# Designing a minibinder against a bacterial lipoprotein

Target, a bacterial lipoprotein: MKLKLLASLAVACMTFGCATAQIKTNPASQFPLTVSEEKPAFLFPINLSHLGSGGDATLMGVTVTGGVINKFGKTVVSGQQLFDMVGNLSYELAESVQSQANSGKWEMSGSAEKTATDLSATMTTITGQLLDKKIVDKPITFKYIIALHSHGTSTMGGTMLEVTSWGGIYDAETKQILSYIESKDSYANKPEAVMAQLPSAYNGIIEKLIAGQAK

Starting binder: DDEREREYKRLKRQFLMLYRLVKKSKGDDGEEYRMFRIALYELFRIFKHKFPDNADELEKYLR

In silico complex, binder last:
């Protein structure tokens, strides 16, 4: 009985390519989060330049955006077109969320307080740019802020691309970190395969963060 | 000016590459097709913003 259970877990892991996700959630928050047109989320630009032979960063970016629109509609707004403006802040936010969550903290305090201040100072400009670029059709006040960072490593003699991602959801109103993820995915190390699979992987990460569970 | 011409050629090449992925995915369950088609519209918006005088070249691929 114990051996059959262990064997079943091993087979399931191998079948799904050993994709793994570790979720941490703010104990003061209730999950799933309510993400809606009335309480929308902003997805900060993801730095896609570190994904090896996954293709051009612009192509990767529009496909990630296409995936977000297809899955979430207007409830999650992709900021990928703003990478040149706010990509550094996105990295800082993902790193701050990681640091706080790994320390068991759910607020942007100490060294992370500057990042939260910078975010607050920047959000009006971000909302203006989204309107100017016609990414949204009216002014939006975001309830949630999602920041992710990814890094790709060639594995299995270069035939696979292992993508490690981390980041989380920040509540712009309460100024609390709500959830944090570390996730690993593997793809065939070919541009078309990565472009086809990466949007689904990011959508899965976003869904886990909203749900507060890895499944 | 040379940088602008390189950017025009780069974005046009990327748009046509993405168009091929849209066509390639059309026979599937529709999710990949829908995602790539939305991505094609987003790339067109970027192209039109940067090269408004050339946008007509690519409009036929959105039909």
């Amino acid at each position: 009985m114990k051996l059959k259970l262990l064997a079943s877990l091993a087979v399931a892991c191998m079948t799904f390519g050993c994709a793994t996700a570790q979720i941490k959630t703010n104990p003061a928050s209730q999950f799933p989060l309510t993400v809606s047109e009335e309480k929308p989320a902003f997805l900060f630009p993801i730095n896609l330049s570190h994904l090896g032979s996954g293709g051009d960063a612009t192509l990767m970016g529009v496909t990630v955006t296409g995936g977000v629109i297809n899955k979430f509609g207007k409830t999650v707004v992709s900021g990928q077109q703003l990478f040149d403006m706010v990509g550094n802040l996105s990295y800082e936010l993902a790193e701050s969320v990681q640091s706080q969550a790994n320390s068991g903290k759910w607020e942007m305090s100490g060294s992370a307080e500057k990042t939260a201040t910078d975010l607050s100072a920047t959000m009006t400009t971000i909302t203006g740019q989204l309107l100017d670029k016609k990414i949204v059709d009216k002014p939006i006040t975001f309830k949630y802020i999602i920041a992710l960072h990814s890094h790709g490593t060639s594995t299995m003699g270069g035939t696979m691309l292992e993508v490690t991602s981390w980041g989380g959801i920040y509540d712009a109103e309460t100024k609390q970190i709500l959830s944090y993820i570390e996730s690993k995915d593997s793809y065939a190390n070919k541009p078309e395969a990565v472009m086809a699979q990466l949007p689904s992987a990011y959508n899965g990460i976003i869904e886990k963060l909203i749900a507060g569970q890895a499944k | 000016d040379d940088e602008r011409e390189r950017e025009y050629k780069r974005l046009k090449r990327q748009f046509l590459m993405l168009y091929r992925l849209v066509k390639k995915s059309k026979g599937d369950d529709g999710e990949e097709y829908r995602m790539f088609r939305i991505a094609l519209y987003e790339l067109f918006r970027i192209f039109k913003h940067k090269f408004p005088d050339n946008a007509d070249e690519l409009e036929k691929y959105l039909r």

All structures and outcomes described here came from computation, and no affinity was measured.

## The nonpolar face of the two helices

The first candidate carried the binder mutations Leu21Ile and Phe36Ile. Leu21, in helix 1, had rested against target Glu192 and Met195, and Phe36, in helix 2, against target Thr63, Met195 and Ala196. Per the model, the pair probably lowered affinity sharply, and the starting design remained the running best. No reliable binding arrangement emerged. Isoleucine branches close to the backbone and lacks phenylalanine's broad ring, so packing around target Met195 may have suffered at either position.

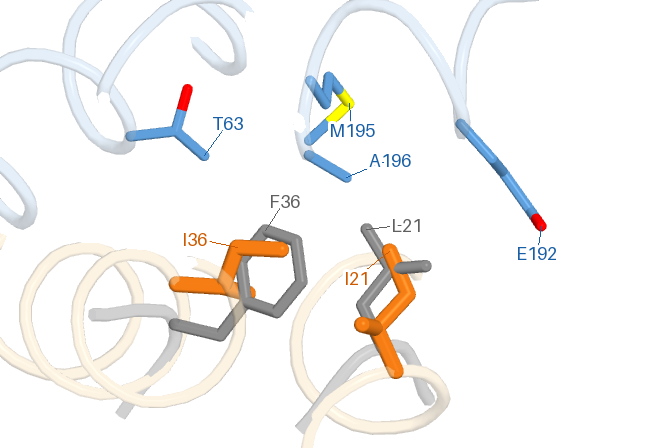
Leu21Ile and Phe36Ile laid onto the earlier pose near target Thr63, Glu192, Met195 and Ala196, with old side chains gray, new ones orange and target residues blue. Only one of the repeated predictions is pictured each time, with dashes for its possible hydrogen bonds; only those that persist from model to model count as bonds in the text.

Glu31His and Glu42Asp both lay in helix 2. Glu31 had only grazed target Asn70, whereas Glu42 had lain across target Val62, Thr65 and Ile69. Carrying these mutations, the binder was predicted to bind far more weakly than the running best. The model could not place it with confidence. Aspartate has one methylene fewer than glutamate, and may have brought its charge too close to a largely nonpolar patch.

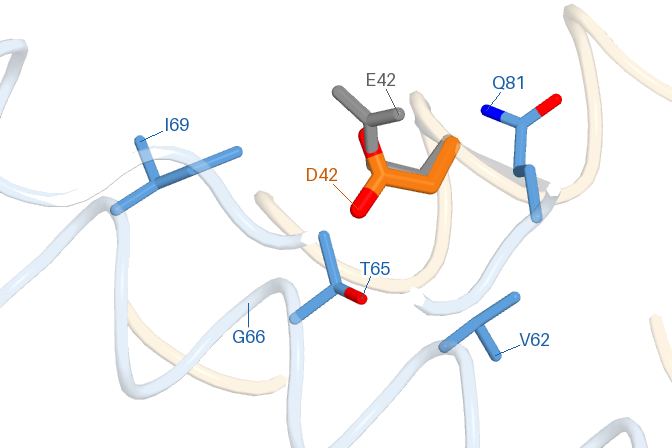
Glu42Asp laid onto the earlier pose beside target Val62, Thr65 and Ile69.

Next came Leu18Trp, Lys24Arg and Ile38Thr. Binder Leu18 had touched target Leu59, Lys24 had formed a salt bridge with target Glu192, and Ile38 had covered target Gly66, Ile69 and Asn70. When introduced together, the mutations severely impaired predicted binding. The docking was too uncertain to interpret. Arginine preserved the charge, so the bulk of tryptophan or the smaller, more polar threonine seemed likelier causes.

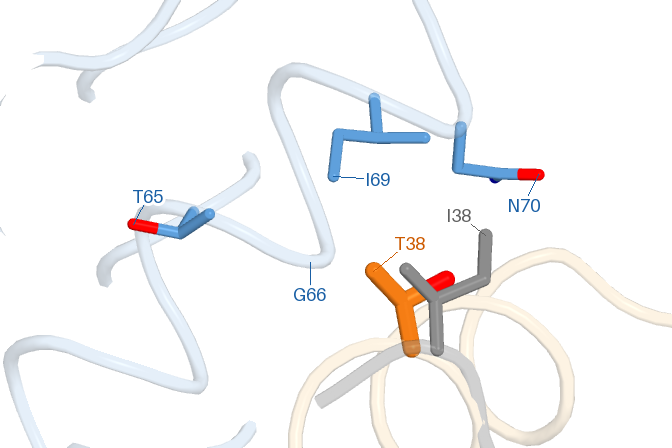
Ile38Thr laid onto the earlier pose near target Gly66, Ile69 and Asn70.

Met35Phe, Ala39Gly and Glu42Pro altered successive turns of helix 2. Met35 had contacted target Gly67, Ala196 and Pro199, Ala39 had sat against target Val62 and Thr63, and Glu42 had lain beside target Val62, Thr65 and Ile69. This variant was expected to bind much less tightly than the running best. It yielded no trustworthy complex. Glycine loosens a helix and proline interrupts its backbone hydrogen bonds, so the binding surface itself may have been distorted.

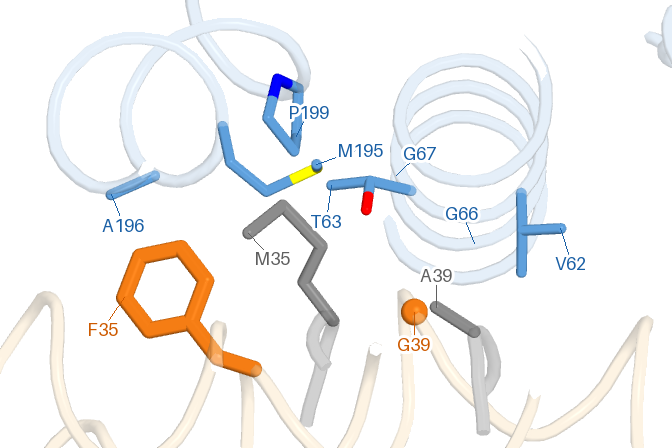
Met35Phe and Ala39Gly near target Val62, Thr63, Gly67, Ala196 and Pro199.

Gln14Met and Leu21Met placed methionines in helix 1. Gln14 had hydrogen-bonded to target Asp56 and packed against it and Leu59, while Leu21 had met target Glu192 and Met195. The computed consequence was that binding improved, and this candidate became the running best. Met14 gave up the hydrogen bond but lay against target Asp56, Thr58 and Leu59, and Met21 kept leucine's partners. Flexible, unbranched nonpolar chains may have fitted these surfaces better, although neither mutation was tested alone.

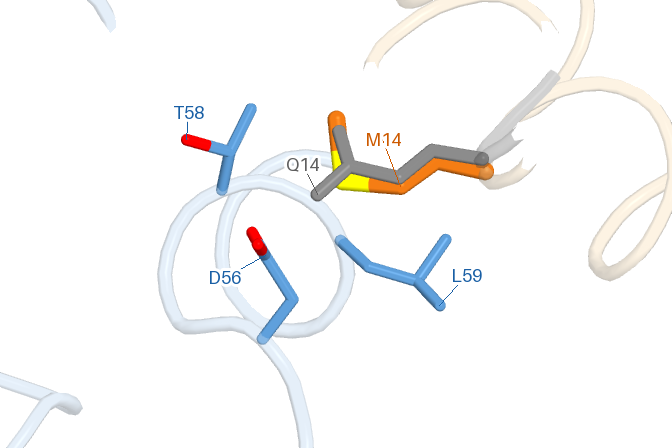
Gln14Met beside target Asp56, Thr58 and Leu59.

## Along helix 2

Arg20Lys, Arg34Lys and Ile38Val were then made in the methionine-bearing design. Binder Arg20 had lacked a stable partner, Arg34 had hydrogen-bonded to target Asn70, and Ile38 had covered target Gly66, Ile69 and Asn70. According to the model, the combination probably lowered affinity, and it was set aside. Lys20 remained free, Lys34 merely brushed Asn70, and Val38 retained only Gly66 and Ile69. These conservative but shorter replacements apparently loosened the hold on Asn70.

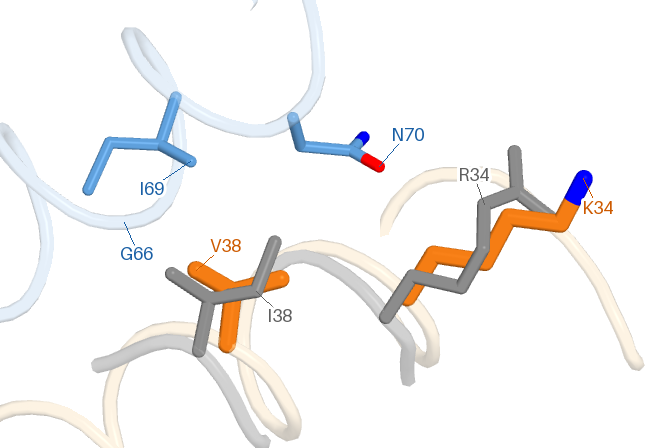
Ile38Val and Arg34Lys near target Gly66, Ile69 and Asn70.

Another candidate combined Glu31Leu, Glu42Asn and Leu43Gly. In the running best, Glu31 had skimmed target Asn70, Glu42 had touched target Thr65 and Ile69, and Leu43 had leaned on target Val62. With these mutations, the binder was greatly impaired in predicted binding. Its position on the target was unresolved. Asparagine, like aspartate, offers little nonpolar surface, and glycine removed a packing side chain, so the target's Val62 patch may have been left poorly covered.

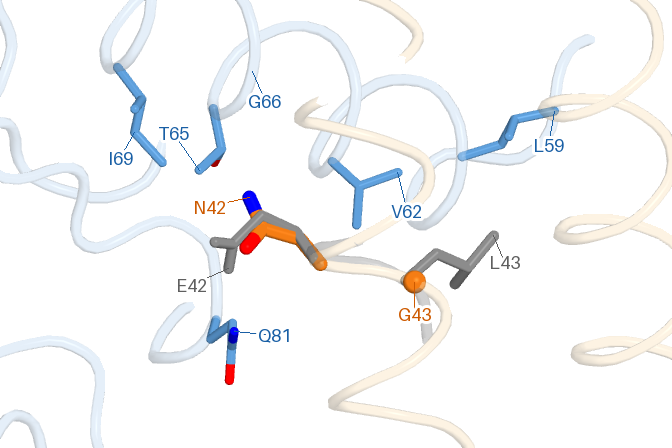
Glu42Asn and Leu43Gly laid onto the earlier pose near target Val62, Thr65 and Ile69.

Asp29Val, Glu32Gln and Ala39Tyr extended from the connecting loop into helix 2. Asp29 had made no lasting contact, Glu32 had grazed target Ala196, and Ala39 had lightly touched target Val62, Thr63 and Gly66. Introduced into this binder, the mutations strongly impaired modelled binding. Val29 and Gln32 behaved like their predecessors, while Tyr39 pressed against all three of alanine's neighbors. Binder His49 gained a hydrogen bond to target Lys133, but binder Met35 lost target Gly67 and Pro199, and Phe36 lost target Thr63. The ring probably wedged apart helices that alanine had allowed to sit close.

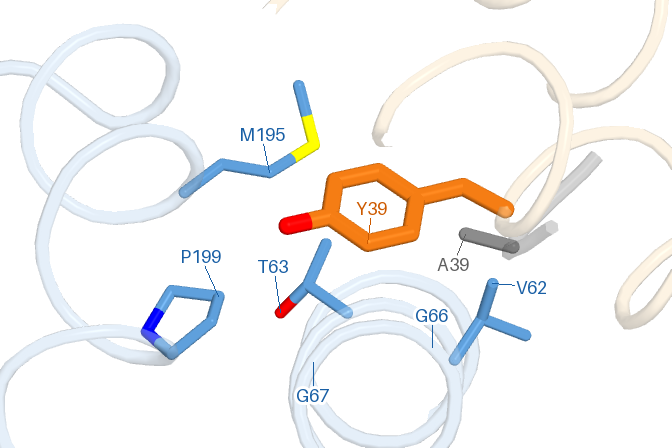
Ala39Tyr among target Val62, Thr63, Gly66 and Gly67.

## Around target residues 56 to 70

Arg10Trp and Met17Ala in helix 1 were combined with Ile46Thr in helix 2. Arg10 had formed a salt bridge with target Asp56, Met17 had packed against target Leu59, and Ile46 against target Gln81. The variant was expected to bind far less tightly than the running best. Trp10 found no steady partner, and Ala17 scarcely reached Leu59. Thr46 hydrogen-bonded to Gln81, while target Asn70 exchanged its hydrogen bond with binder Arg34 for packing against Met35. Losing the charge pair and thinning the cover over Leu59 plausibly outweighed the gains.

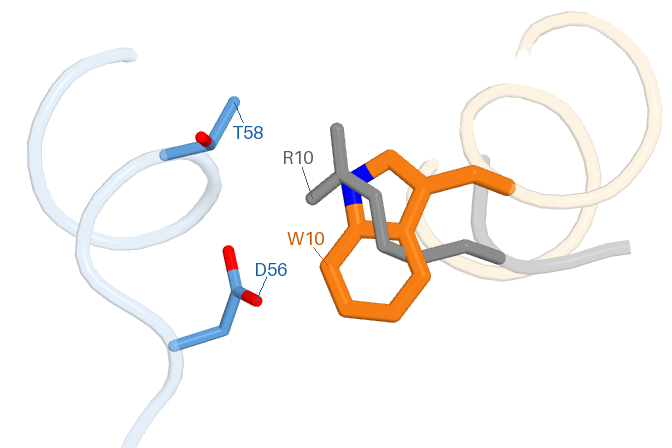
Arg10Trp near target Asp56 and Thr58.

Met35Ser, Glu42Leu and Leu43Met reshaped helix 2. Met35 had lain against target Gly66, Gly67 and Pro199, Glu42 against target Thr65 and Ile69, and Leu43 against target Val62. The predicted result was that binding improved, and all three mutations entered the running best. Ser35 hydrogen-bonded to target Asn70, Leu42 covered target Val62 and Thr65, and Met43 reached target Thr58 as well as Val62. Binder Met17 and Leu18 gained contact with target Met195, although Phe36 lost Ala196. A small residue opposite the glycines and a nonpolar one over Val62 may have seated the helix better, but their contributions were not separated.

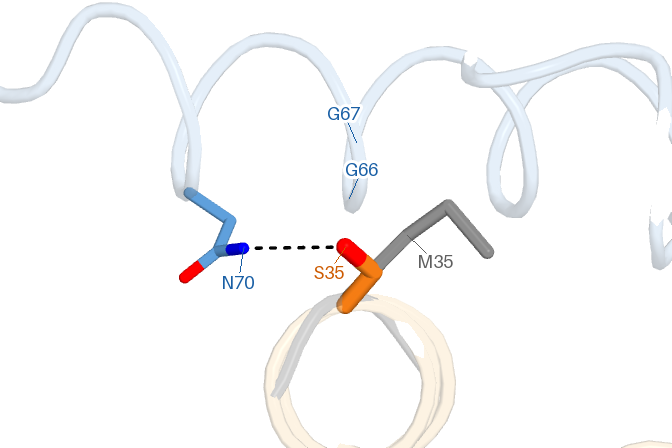
Met35Ser near target Gly66, Gly67 and Asn70, with the old binder laid onto the new pose.

Ser35Leu, Phe36Ile and His49Tyr followed. Binder Ser35 had bonded to target Asn70, Phe36 had touched target Thr63 and Met195, and His49 had had no regular partner. Per the model, these mutations probably reduced affinity drastically. No dependable complex was obtained. Leucine could not supply serine's side-chain hydrogen bond, though methionine had been tolerated without it. Phe36Ile had now appeared in both this and an earlier large predicted loss, suggesting that the ring mattered.

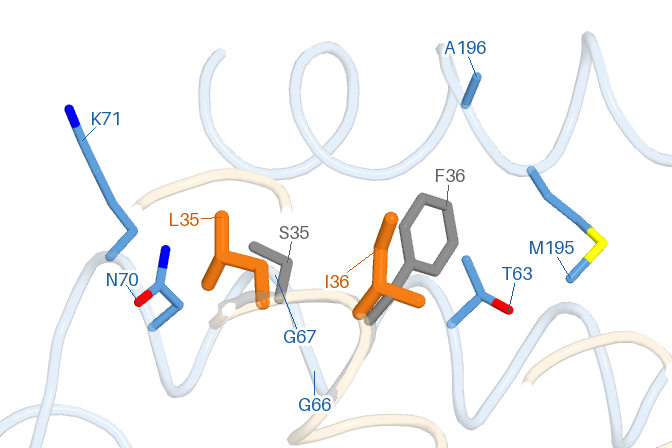
Ser35Leu and Phe36Ile laid onto the earlier pose near target Thr63, Gly67, Asn70 and Met195.

Leu18Tyr was paired with Arg34Lys. Leu18 had packed against target Leu59 and Met195, and Arg34 had hydrogen-bonded to target Asn70. Carrying both, the binder was computed to be much weaker than the running best. Tyr18 kept leucine's partners, added target Val62, and hydrogen-bonded to target Thr63 and the Leu59 backbone. However, Lys34 hardly reached Asn70, binder Glu31 lost its backbone bond to that residue, and Met43 left target Thr58. The larger ring may have displaced helix 2, or lysine may have weakened the Asn70 anchor. Either way, new hydrogen bonds did not ensure better predicted binding.

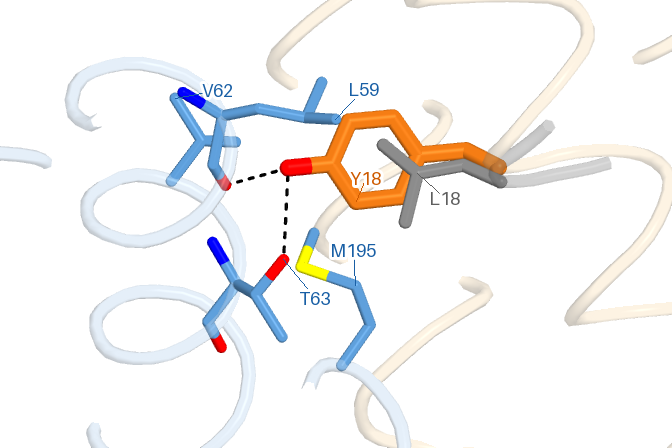
Leu18Tyr among target Leu59, Val62, Thr63 and Met195.

The next candidate carried Ser35Thr, Ala39Arg and Arg45Ser. Ser35 had bonded to target Asn70, Ala39 had skimmed target Val62, Thr63 and Gly66, and Arg45 had formed a salt bridge with target Asp84. When introduced, the mutations greatly impaired predicted binding. The model settled on no convincing arrangement. Arginine, like tyrosine, was probably too large for position 39, and serine at 45 could not maintain the salt bridge.

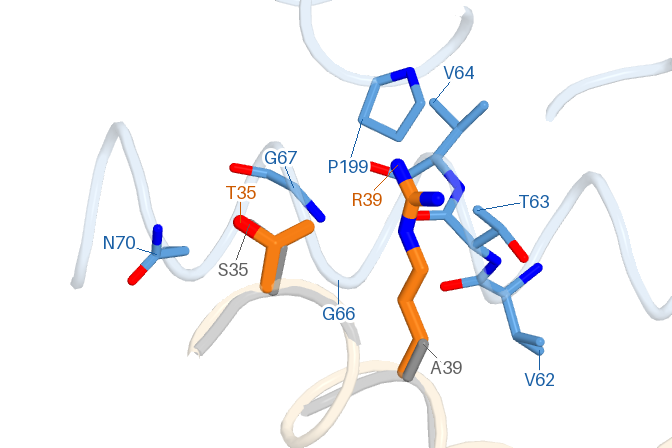
Ala39Arg and Ser35Thr laid onto the earlier pose near target Val62, Thr63, Gly66 and Asn70.

## The rim and outer surface

Ser25Thr, Glu32Leu and Leu40Ala changed peripheral binder positions. Ser25 and Leu40 had made no persistent contacts, and Glu32 had just reached target Ala196. This variant was expected to bind more tightly than the running best, and it replaced that design. Thr25 and Ala40 stayed clear of the target, while Leu32 packed against target Ala196 and Pro199. Binder Ser35 also met Pro199, and Arg10 and Met14 engaged target Thr58. Matching leucine to a nonpolar patch was the most direct explanation, although the other mutations may have helped indirectly.

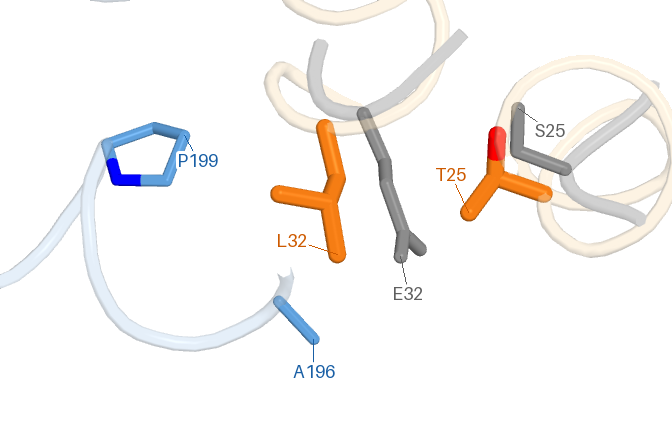
Glu32Leu and Ser25Thr, shown with target Ala196 and Pro199.

Of Glu3Pro, Met17Thr and Phe44Tyr, only the second replaced a steady contact residue, Met17 having packed against target Leu59 and Met195. The modelled consequence was that binding held about level, so the running best stood. Thr17 kept both partners, apparently offering enough surface, while Pro3 and Tyr44 remained unengaged. Binder Leu42 shifted from target Val62 to Ile69.

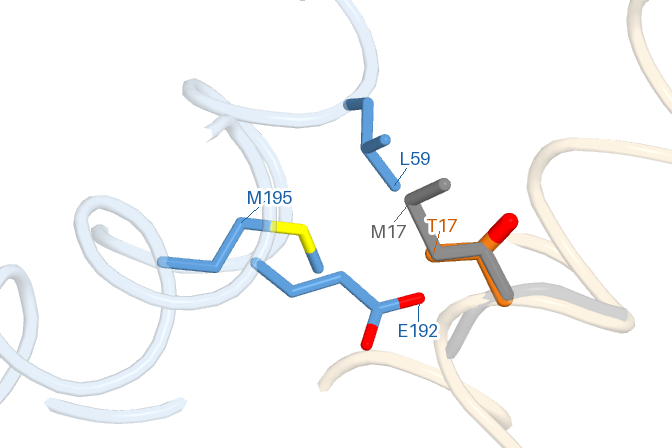
Met17Thr near target Leu59, Glu192 and Met195.

Asp2Ser, Leu16Phe and Arg63Gln replaced binder residues that had had no stable target contacts. By the model's estimate, they probably left affinity about the same, and they were not retained. None of the new side chains engaged the target, which likely explained the result. Binder Met17 lost contact with target Met195 at no evident cost.

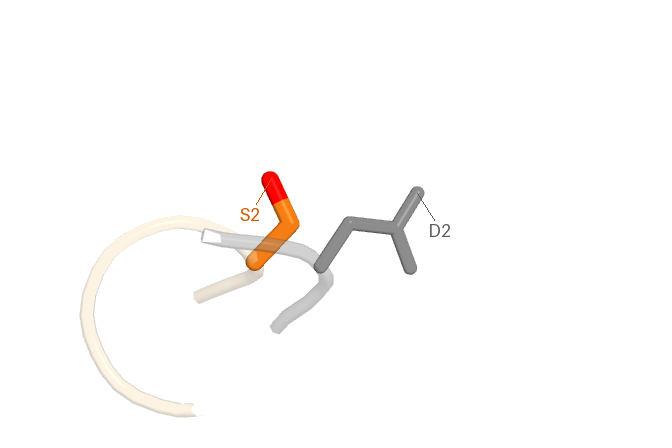
Asp2Ser, with no target residue close enough to be drawn.

Met17Thr and Phe44Tyr were also tested without the proline. Binder Met17 had touched target Leu59 and Met195, and Phe44 had had no steady partner. Carrying this pair, the binder was essentially unchanged in predicted binding, and the running best was kept. Thr17 again preserved both contacts, Tyr44 made none, and Leu42 lost target Val62. The similar outcome suggested that Glu3Pro had mattered little.

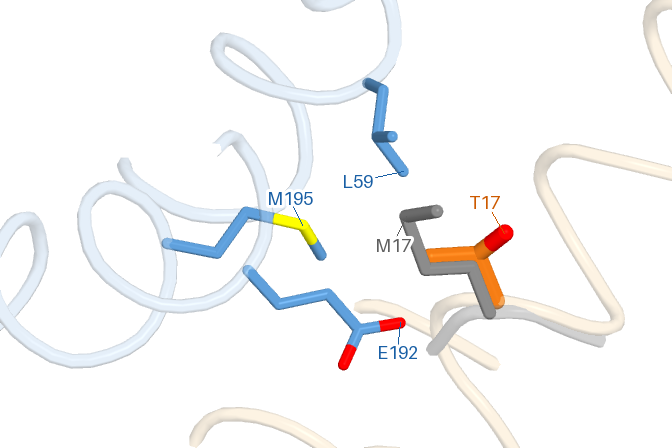
Met17Thr beside target Leu59, Glu192 and Met195.

## The interface as a whole

The best design overall carried Gln14Met, Leu21Met, Ser25Thr, Glu32Leu, Met35Ser, Leu40Ala, Glu42Leu and Leu43Met. Its interface was modelled with confidence, and it was predicted to bind far better than the starting design.

Final binder: DDEREREYKRLKRMFLMLYRMVKKTKGDDGELYRSFRIAAYLMFRIFKHKFPDNADELEKYLR

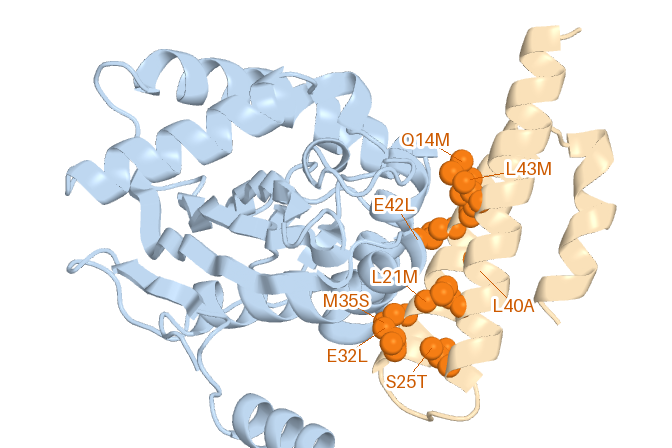
The final complex, with the target pale blue, the binder pale orange and side chains that differ from the start shown as orange spheres.

Because the mutations came in groups, preferences at single positions remained inferences. The predictions favored a nonpolar center. In helix 1, binder Met14 and Leu18 covered target Leu59, Met21 lay against target Glu192 and Ala196, and position 17 accepted methionine or threonine. In helix 2, binder Leu32 met target Ala196 and Pro199, Phe36 spanned target Thr63, Met195 and Ala196, Ile38 covered target Gly66 and Ile69, and Leu42 covered target Val62 and Thr65. Small residues, Ser35 and Ala39, suited the close approach between helices.

At the edges, the predictions favored long basic side chains. Binder Arg10 paired with target Asp56, Arg20 and Lys24 with target Glu192, Arg34 with target Asn70, and Arg45 with the backbone of target Lys133. The changes to avoid, on this computed evidence, were large aromatics at binder position 18, bulk at 39, isoleucine at 36, shorter residues at 34 and 38, short polar residues at 42, loss of Arg10, and glycine or proline within the binding face of helix 2.